# Exploring an antibody interface with a bacterial PIN domain-containing protein

The target is a bacterial PIN domain-containing protein: MKIVLDTCALIWWSLDPDKLSQSAKDVCHQMETKKNGLVPSISLWEIAIKIKNKKLDLGVDINKYVASLKKSSVVRIVPIDEDLWLESVKLAWDHRDPVDRVVVALAISHQASIITADREIRNFYSDVIW

The starting antibody Fv has a heavy chain (HC) and a light chain (LC), each numbered sequentially: VH: QVQLQESGPGLVKPSETLSLTCTVSGFVDYYDLWHWVRQAPGKGLEWLGVITHLELTRYNTPFTSRLTISVDTSKNQFSLKLSSVTAADTAVYYCARQYDNSFDHWGQGTLVTVSS VL: EIVLTQSPDFQSVTPKEKVTITCRASQSVDDDLHWYQQKPDQSPKLLIKHASELVSGIPSRFSGSGSGTDFTLTINSLEAEDAATYYCQQSEERPYTFGQGTKLEIK

Co-folded model of the target and the binder:
């Protein structure tokens, strides 16, 4: 069973786990053993743009951050192919945020749970952990 | 039941590198975070930085160019290196565990004096 | 960065009296505010976490209150062993910061 993290959950899991809910912590701990985490590559774009716009202070160089995620092997950074992009648009969901739509499309394609505190995702997707 | 113990030289010459190790023993939760904090003689506490379970670090702003925190998981140790030290770096250095968003366990502290 | 200002810097107190120490944050820290006691030549010791949660093993004469920007540590019946320096610390955002400390002495 795969586990998808949204951008905020990814940041908290990697840098500040005390901000995760207890349920999210427990699932992330299992994920670290099973090496079954997924993160869509657009989440890295979201992090980069928020740093550029001064809406996020990661506290570490983003290239070092990405290298550390890859070295851990706990999560796989999933490239977004044309099928996944098109599935994200087809979601019967009014929410316009492309990052959130890709997160959900990725989870559907893997029948995965999503770790997220985002209310829009929690209201739409049934298998959310928070 | 977690125990933390700092070790390293108590005297460092100016311009050299201060190097300390914190040894962790007892029960450890996977999401515990490991911090360094210092206290100059007669002064308050100053947070230096943290290392996560993914070996990602965050340093206090004045130290970003001089400070390196690292971990050796095989030995249950994490280390501090502070380069180019001056007399202003004379302090008691503590390692501390973050659990439930607070520092619930601290080492005994080790005094490091920077003097020629 | 979030600045924490404690008041008073120093207080000389008679045993059995009530002591109040305040901590004011330069911006909201919600309840991510913690209190530590440090006796001479000792490590800091966590007393109160999340503004008001008494840590297991800490005497019930210690209590904490507040949220947002204004926080208080109270010692309801001071004992001689409570002579120490007290620090507030915020964990809302990094870099983590401490107040400048409040030193309590026994008259």
């Amino acid at each position: 069973m795969k586990i998808v993290l949204d951008t905020c959950a990814l940041i908290w899991w990697s840098l500040d786990p005390d901000k995760l809910s207890q349920s999210a912590k427990d699932v992330c701990h299992q994920m670290e053993t099973k090496k079954n985490g997924l993160v869509p590559s657009i989440s890295l774009w979201e992090i980069a743009i928020k740093i550029k716009n001064k809406k996020l202070d990661l506290g570490v160089d983003i290239n070092k951050y990405v290298a550390s995620l890859k070295k851990s092997s706990v999560v796989r950074i999933v490239p977004i192919d044309e099928d996944l992009w098109l599935e994200s648009v087809k979601l019967a969901w009014d929410h316009r945020d492309p990052v959130d739509r890709v997160v959900v499309a990725l989870a559907i394609s893997h029948q995965a749970s999503i770790i997220t505190a985002d209310r829009e995702i929690r209201n739409f997707y049934s298998d959310v952990i928070w | 039941q977690v125990q933390l113990q700092e070790s390293g030289p108590g005297l460092v010459k100016p311009s050299e590198t201060l190097s300390l190790t914190c040894t962790v023993s007892g029960f450890v939760d996977y999401y515990d975070l490991w911090h360094w904090v210092r206290q100059a003689p007669g002064k308050g506490l100053e947070w230096l930085g943290v290392i996560t379970h993914l070996e990602l670090t965050r340093y206090n702003t004045p130290f970003t160019s001089r400070l390196t925190i690292s971990v050796d998981t095989s030995k249950n140790q994490f280390s501090l290196k502070l380069s180019s030290v001056t007399a202003a770096d004379t302090a008691v250095y503590y390692c501390a565990r973050q659990y439930d968003n607070s520092f619930d366990h601290w080492g005994q502290g080790t005094l490091v004096t920077v003097s020629s | 960065e979030i600045v924490l200002t404690q008041s008073p810097d120093f207080q000389s107190v008679t045993p059995k009296e009530k002591v109040t120490i305040t901590c004011r944050a330069s911006q909201s820290v919600d309840d991510d505010l913690h209190w530590y006691q440090q006796k001479p030549d000792q490590s800091p010791k966590l007393l109160i976490k999340h503004a008001s949660e008494l840590v297991s093993g800490i005497p019930s004469r210690f209590s904490g209150s507040g949220s947002g920007t204004d926080f208080t540590l109270t010692i309801n019946s001071l004992e001689a062993e409570d002579a120490a320096t007290y620090y507030c610390q915020q964990s809302e955002e990094r870099p983590y910061t401490f107040g400048q400390g409040t030193k309590l002495e026994i008259k």

Every structure and effect described here is a prediction, and none rests on a binding measurement.

## Round 1: HC R58Y

HC R58, in CDR-H2, forms a salt bridge with target D57 and rests against target G59. What happens when tyrosine takes its place?

The modelled interaction gets much stronger than in the starting design. HC Y58 hydrogen bonds to target D57 and lies along the target loop from D57 through L58 to G59, while HC Y31 gains a hydrogen bond to target W13. Covering this loop with a ring seems to be worth more than the charge pair. This variant becomes the reference, the design that later rounds build on and are compared with until one scores above it.

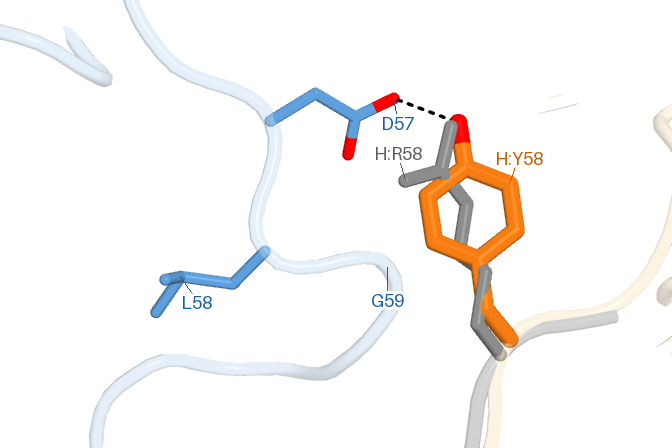
HC R58Y beside target D57, L58 and G59, with the old side chain gray, the new one orange and the target's residues blue. Each close-up shows one of several predicted models, with close polar atoms joined by dashes; only those that persist from model to model count as bonds in the text.

## Round 2: HC L54W and HC D100Y

HC L54, in CDR-H2, sits against target W13 and S14, and the backbone of HC D100, in CDR-H3, hydrogen bonds to target D18. How do aromatic residues fare at these positions?

The pair is predicted to be strongly deleterious, so the reference stays. The variant cannot be placed reliably on the target, which leaves no new contacts to read. Tryptophan may be too bulky for the leucine's site, but either change could be responsible.

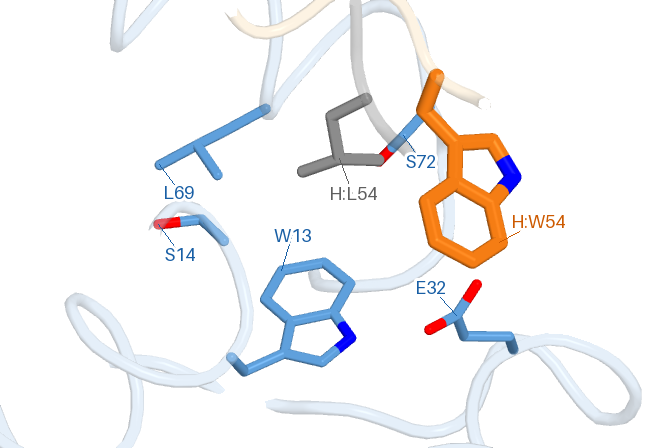
HC L54W, laid onto the earlier design's pose, with target W13, S14, E32, L69 and S72.

## Round 3: HC Y30W

In CDR-H1, HC Y30 touches target H29 and E32 and hydrogen bonds to the latter. What does tryptophan do here?

It is expected to help, and it joins the reference. HC W30 still touches both residues, now hydrogen bonding to target H29, and also reaches target W13, P17, K25 and C28. Its neighbour HC Y31 loses its contacts with target W13 and its hydrogen bond to the target C28 backbone. The larger ring probably fills this space between helices well enough to outweigh those losses.

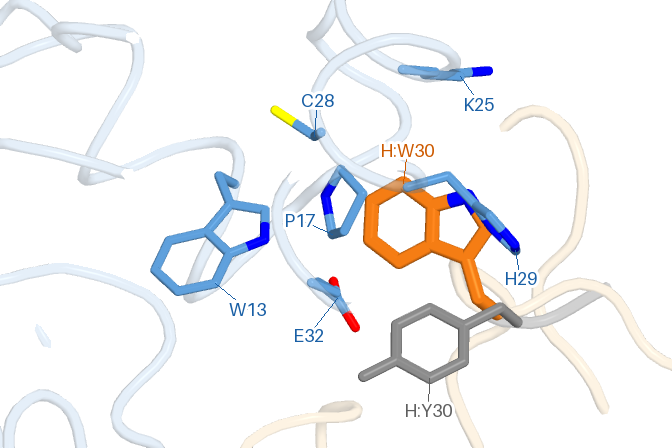
HC Y30W among target W13, P17, K25, C28, H29 and E32.

## Round 4: HC Y31E and HC T57P

HC Y31 now rests only on target P17, while HC T57, in CDR-H2, just grazes target L58, G59 and V60. What follows when they become glutamate and proline?

The variant scores above the reference, and both changes are carried forward. HC E31 keeps the contact with target P17 and HC P57 settles against target V60, although HC H53 loses a hydrogen bond to the target W13 backbone. Proline may supply a nonpolar contact while stiffening its loop, but this round alone cannot divide the credit.

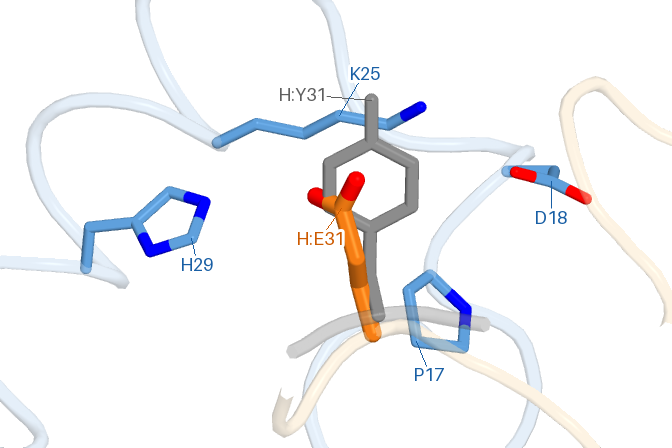
HC Y31E near target P17, D18, K25 and H29.

## Round 5: HC Y58W and HC D100N

HC Y58 covers target D57, L58 and G59 and hydrogen bonds to the aspartate, while HC D100 makes only a glancing contact with target D18. Where do a larger ring and an uncharged amide lead?

Together they are predicted to diminish binding, and neither is kept. HC W58 bonds to the backbone of target D57 and no longer touches target L58. HC N100 makes a backbone hydrogen bond to target D18, and LC R94 loses its salt bridge with target D16. Tryptophan may match the loop less well than tyrosine, though its effect is not isolated.

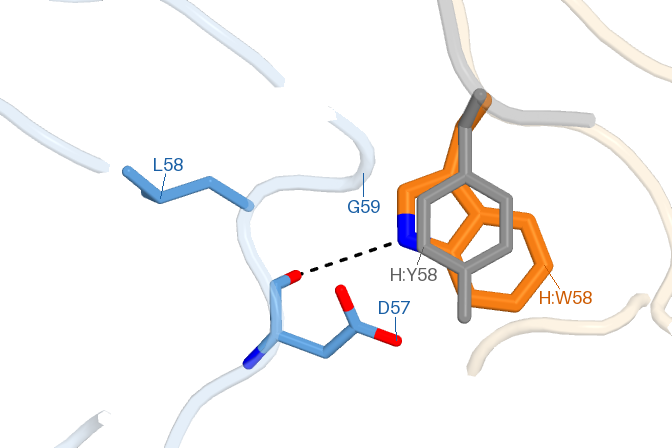
HC Y58W beside target D57, L58 and G59.

## Round 6: HC N101Y and LC D32L

HC N101, in CDR-H3, touches target D18 and hydrogen bonds to it through its own backbone. LC D32, in CDR-L1, only brushes target K19. What is the effect of tyrosine at the first position and leucine at the second?

The combination is predicted to boost binding and becomes the reference. HC Y101 preserves the asparagine's contacts and adds a hydrogen bond to the backbone of target D18, whereas LC L32 has no lasting contact with the target. The extra bond is a plausible reason, but the LC change may also contribute.

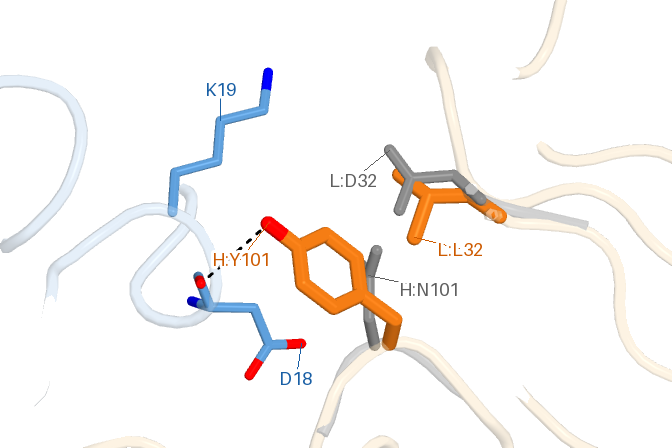
HC N101Y and LC D32L with target D18 and K19.

## Round 7: HC L54Y and HC Y101W

HC L54 leans on target W13 and S14, and HC Y101 holds target D18 through packing and hydrogen bonds. What if both side chains grow?

The variant scores far below the reference and is set aside. No dependable binding arrangement emerges, so contacts cannot explain the drop. A ring at HC position 54 may crowd the target helix, as suspected in round 2, and losing the tyrosine at HC position 101 could add to the cost.

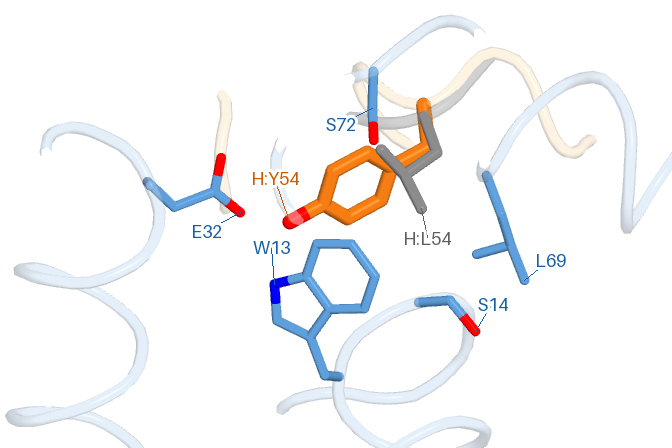
HC L54Y, laid onto the earlier design's pose, with target W13, S14, E32, L69 and S72.

## Round 8: HC E31Y

HC E31 touches target P17. Does it matter if the starting tyrosine returns?

The change is predicted to be neutral, and the reference keeps glutamate. Tyrosine touches the same proline, so this contact appears to need neither a charge nor a ring. That also points to HC T57P as the likelier source of the gain in round 4.

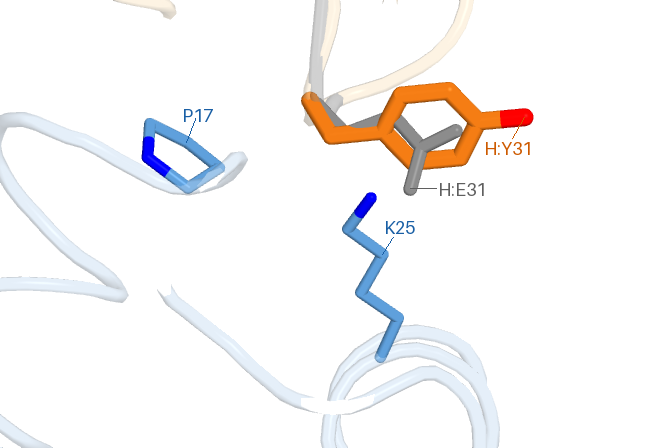
HC E31Y near target P17 and K25.

## Round 9: HC D29T

HC D29, in CDR-H1, hydrogen bonds to target H29. How does threonine compare?

It scores about level with the reference, which stays as it is. HC T29 loses the bond and only skims the histidine. That bond probably adds little, perhaps because water can satisfy both partners about as well.

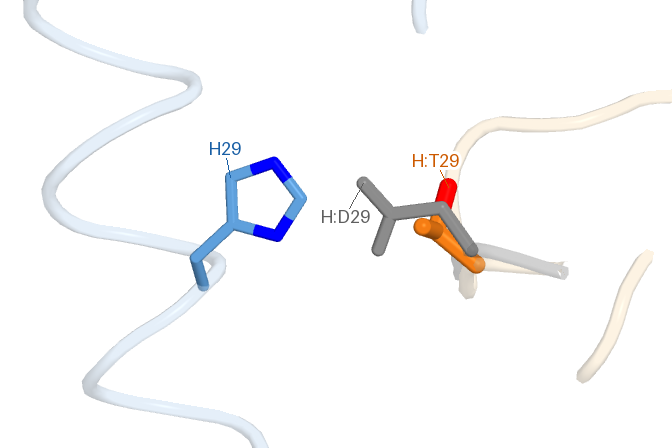
HC D29T beside target H29.

## Round 10: HC H53N and HC P57Y

Within CDR-H2, HC H53 hydrogen bonds to target E32 and HC P57 sits against target V60. What comes of putting asparagine and tyrosine in their places?

This is expected to hurt badly, and both changes are dropped. The modelled complex is too uncertain to show new contacts. The shorter asparagine might fall short of target E32, or tyrosine might disturb a loop shape that proline supports.

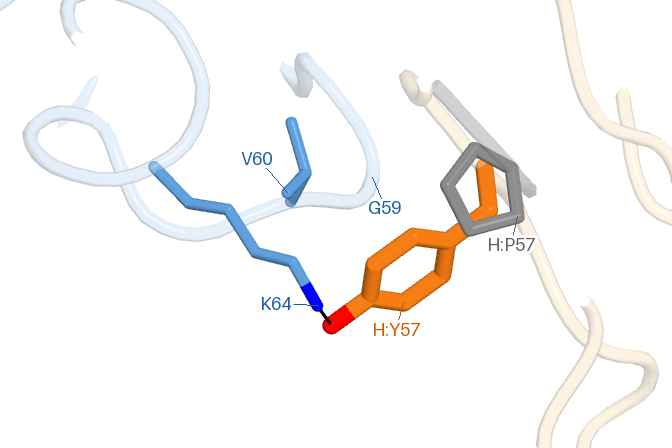
HC P57Y with target G59, V60 and K64.

## Round 11: HC L54T

HC L54 contacts target W13 and S14. What happens with the smaller, more polar threonine and no other change?

The modelled interaction gets much weaker, so leucine stays. The antibody finds no well-defined placement on the target, and this time the loss traces to HC position 54 alone. Threonine probably lacks the reach and nonpolar surface that leucine presents to target W13.

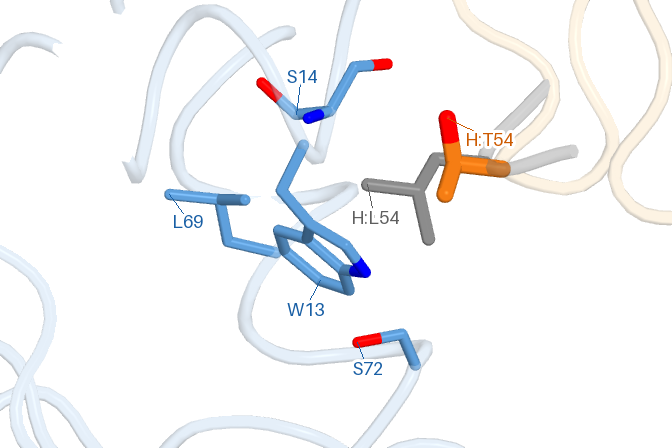
HC L54T, laid onto the earlier design's pose, with target W13, S14, L69 and S72.

## Round 12: HC E31S and HC Y101S

HC E31 rests on target P17, and HC Y101 both touches and hydrogen bonds to target D18. How does serine serve at both positions?

The pair is predicted to be deleterious and is not adopted. HC S31 trades target P17 for a hydrogen bond to target H29, and HC S101 retains only its backbone bond to target D18. LC E92 gains a backbone hydrogen bond to target K19, but HC W30 loses touch with target W13, P17 and L20. Reduced packing is the likely cost, though it cannot be assigned to one serine.

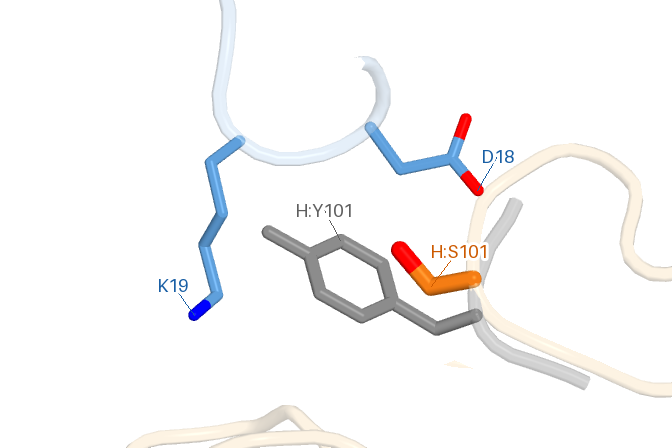
HC Y101S beside target D18 and K19.

## Round 13: HC P57A

The ring of HC P57 lies against target V60. What difference does alanine, also small and nonpolar, make?

It scores below the reference, and proline remains. HC A57 makes only faint contact with target G59 and V60. A methyl group apparently cannot replace the ring's packing, its restraint on the backbone, or both.

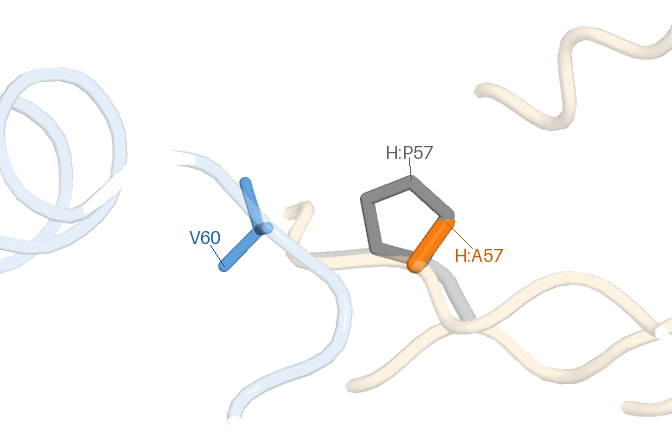
HC P57A beside target V60.

## Round 14: HC P57E

HC P57 offers target V60 a purely nonpolar surface. What if a longer, negatively charged glutamate sits there?

The change is predicted to diminish binding sharply, leaving the reference in place. HC E57 still touches target V60 and even forms a salt bridge with target K64, while HC W30 loses contact with target L20. These contacts do not account for so large a drop. Lost loop rigidity or the cost of partly burying a charge might.

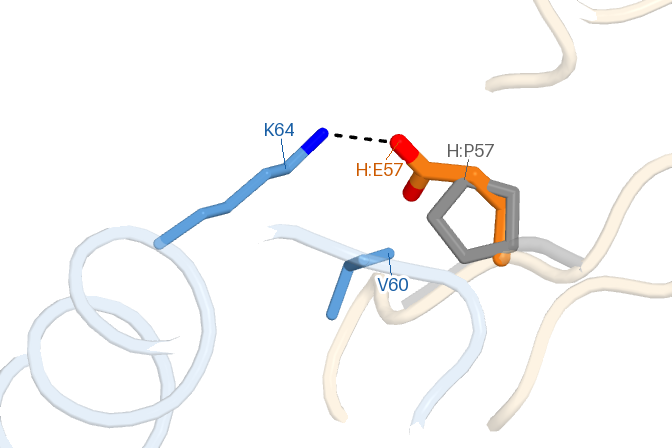
HC P57E with target V60 and K64.

## Round 15: HC Y58N

HC Y58 spans target D57, L58 and G59, with a hydrogen bond to the first. How does asparagine, which can hydrogen bond but has no ring, perform?

It is expected to hurt greatly, and tyrosine is retained. HC N58 makes just a hydrogen bond to the backbone of target G59. HC P57 also parts from target V60, and HC E31 from target P17, suggesting that the tyrosine helps seat the wider interface.

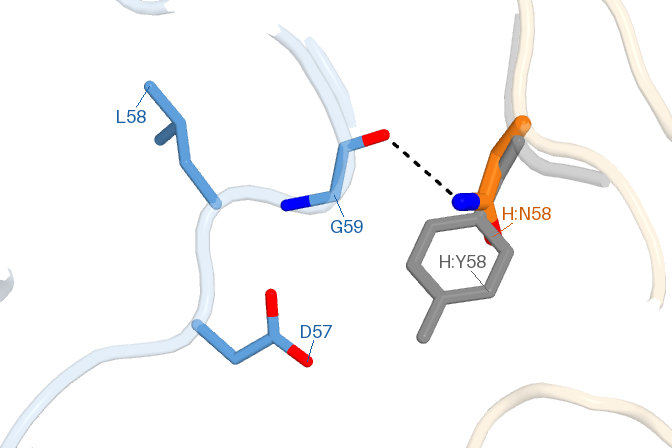
HC Y58N beside target D57, L58 and G59.

## Round 16: HC L54S and LC Y96H

HC L54 presses against target W13 and S14, while LC Y96, in CDR-L3, scarcely reaches target D16. What do serine and histidine bring?

The variant scores far below the reference, and neither change is kept. Its position on the target is unresolved. Given round 11, losing the leucine's nonpolar bulk is a likely cause, though the LC change may share the blame.

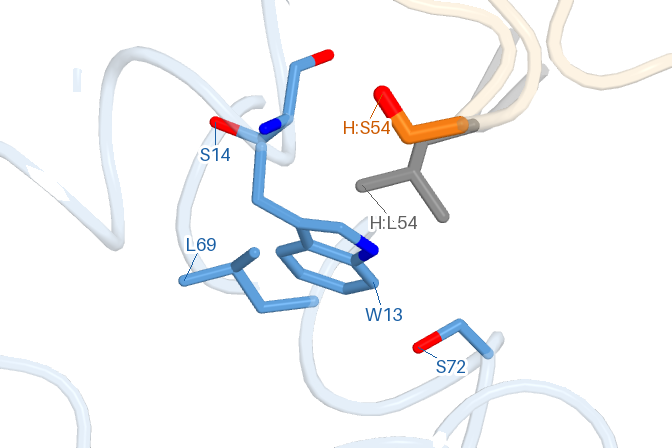
HC L54S, laid onto the earlier design's pose, with target W13, S14, L69 and S72.

## The design with HC Y30W, Y31E, T57P, R58Y and N101Y, and LC D32L

The reference set in round 6 is the best of the series. It scores far above the starting design, and its interface is predicted with confidence.

Its sequence is: VH: QVQLQESGPGLVKPSETLSLTCTVSGFVDWEDLWHWVRQAPGKGLEWLGVITHLELPYYNTPFTSRLTISVDTSKNQFSLKLSSVTAADTAVYYCARQYDYSFDHWGQGTLVTVSS VL: EIVLTQSPDFQSVTPKEKVTITCRASQSVDDLLHWYQQKPDQSPKLLIKHASELVSGIPSRFSGSGSGTDFTLTINSLEAEDAATYYCQQSEERPYTFGQGTKLEIK

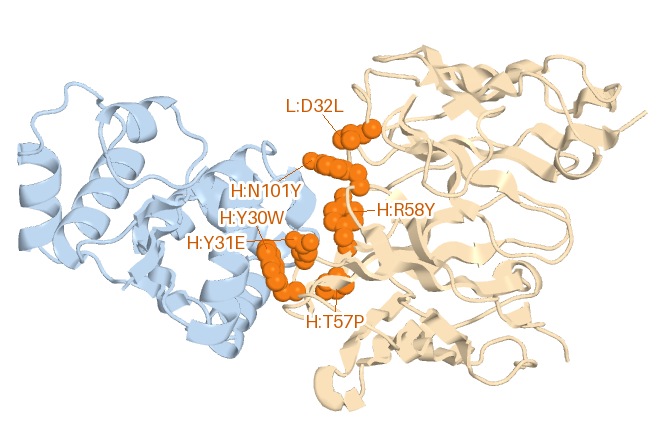
The whole final complex, with the target pale blue, the binder pale orange and the side chains that differ from the start as orange spheres.

## What this target wants from a binder

The predictions favor an interface carried mainly by the HC. Tryptophan suits HC position 30, where it reaches across target W13, P17, L20 and the helix from K25 to E32. HC position 58 does best with tyrosine, which combines a ring along target D57 to G59 with a hydrogen bond. Beside it, compact, rigid proline is preferred at HC position 57, against target V60. HC position 54 appears to need a medium-sized nonpolar side chain against target W13 and S14. Every variant lacking that leucine scores far lower, although only threonine is tested alone.

Polar contacts complete the modelled interface. Tyrosine is favored at HC position 101, against target D18, though the evidence comes from paired changes. HC H53 bonds to target E32 and LC R94 pairs with target D16, but neither contribution is isolated. HC positions 29 and 31 look more forgiving, each accepting a single change with little effect.

The predictions argue against small polar residues, and probably large rings, at HC position 54. They also disfavor giving up the proline at HC position 57 or the tyrosine at HC position 58, even in exchange for a new salt bridge or hydrogen bond.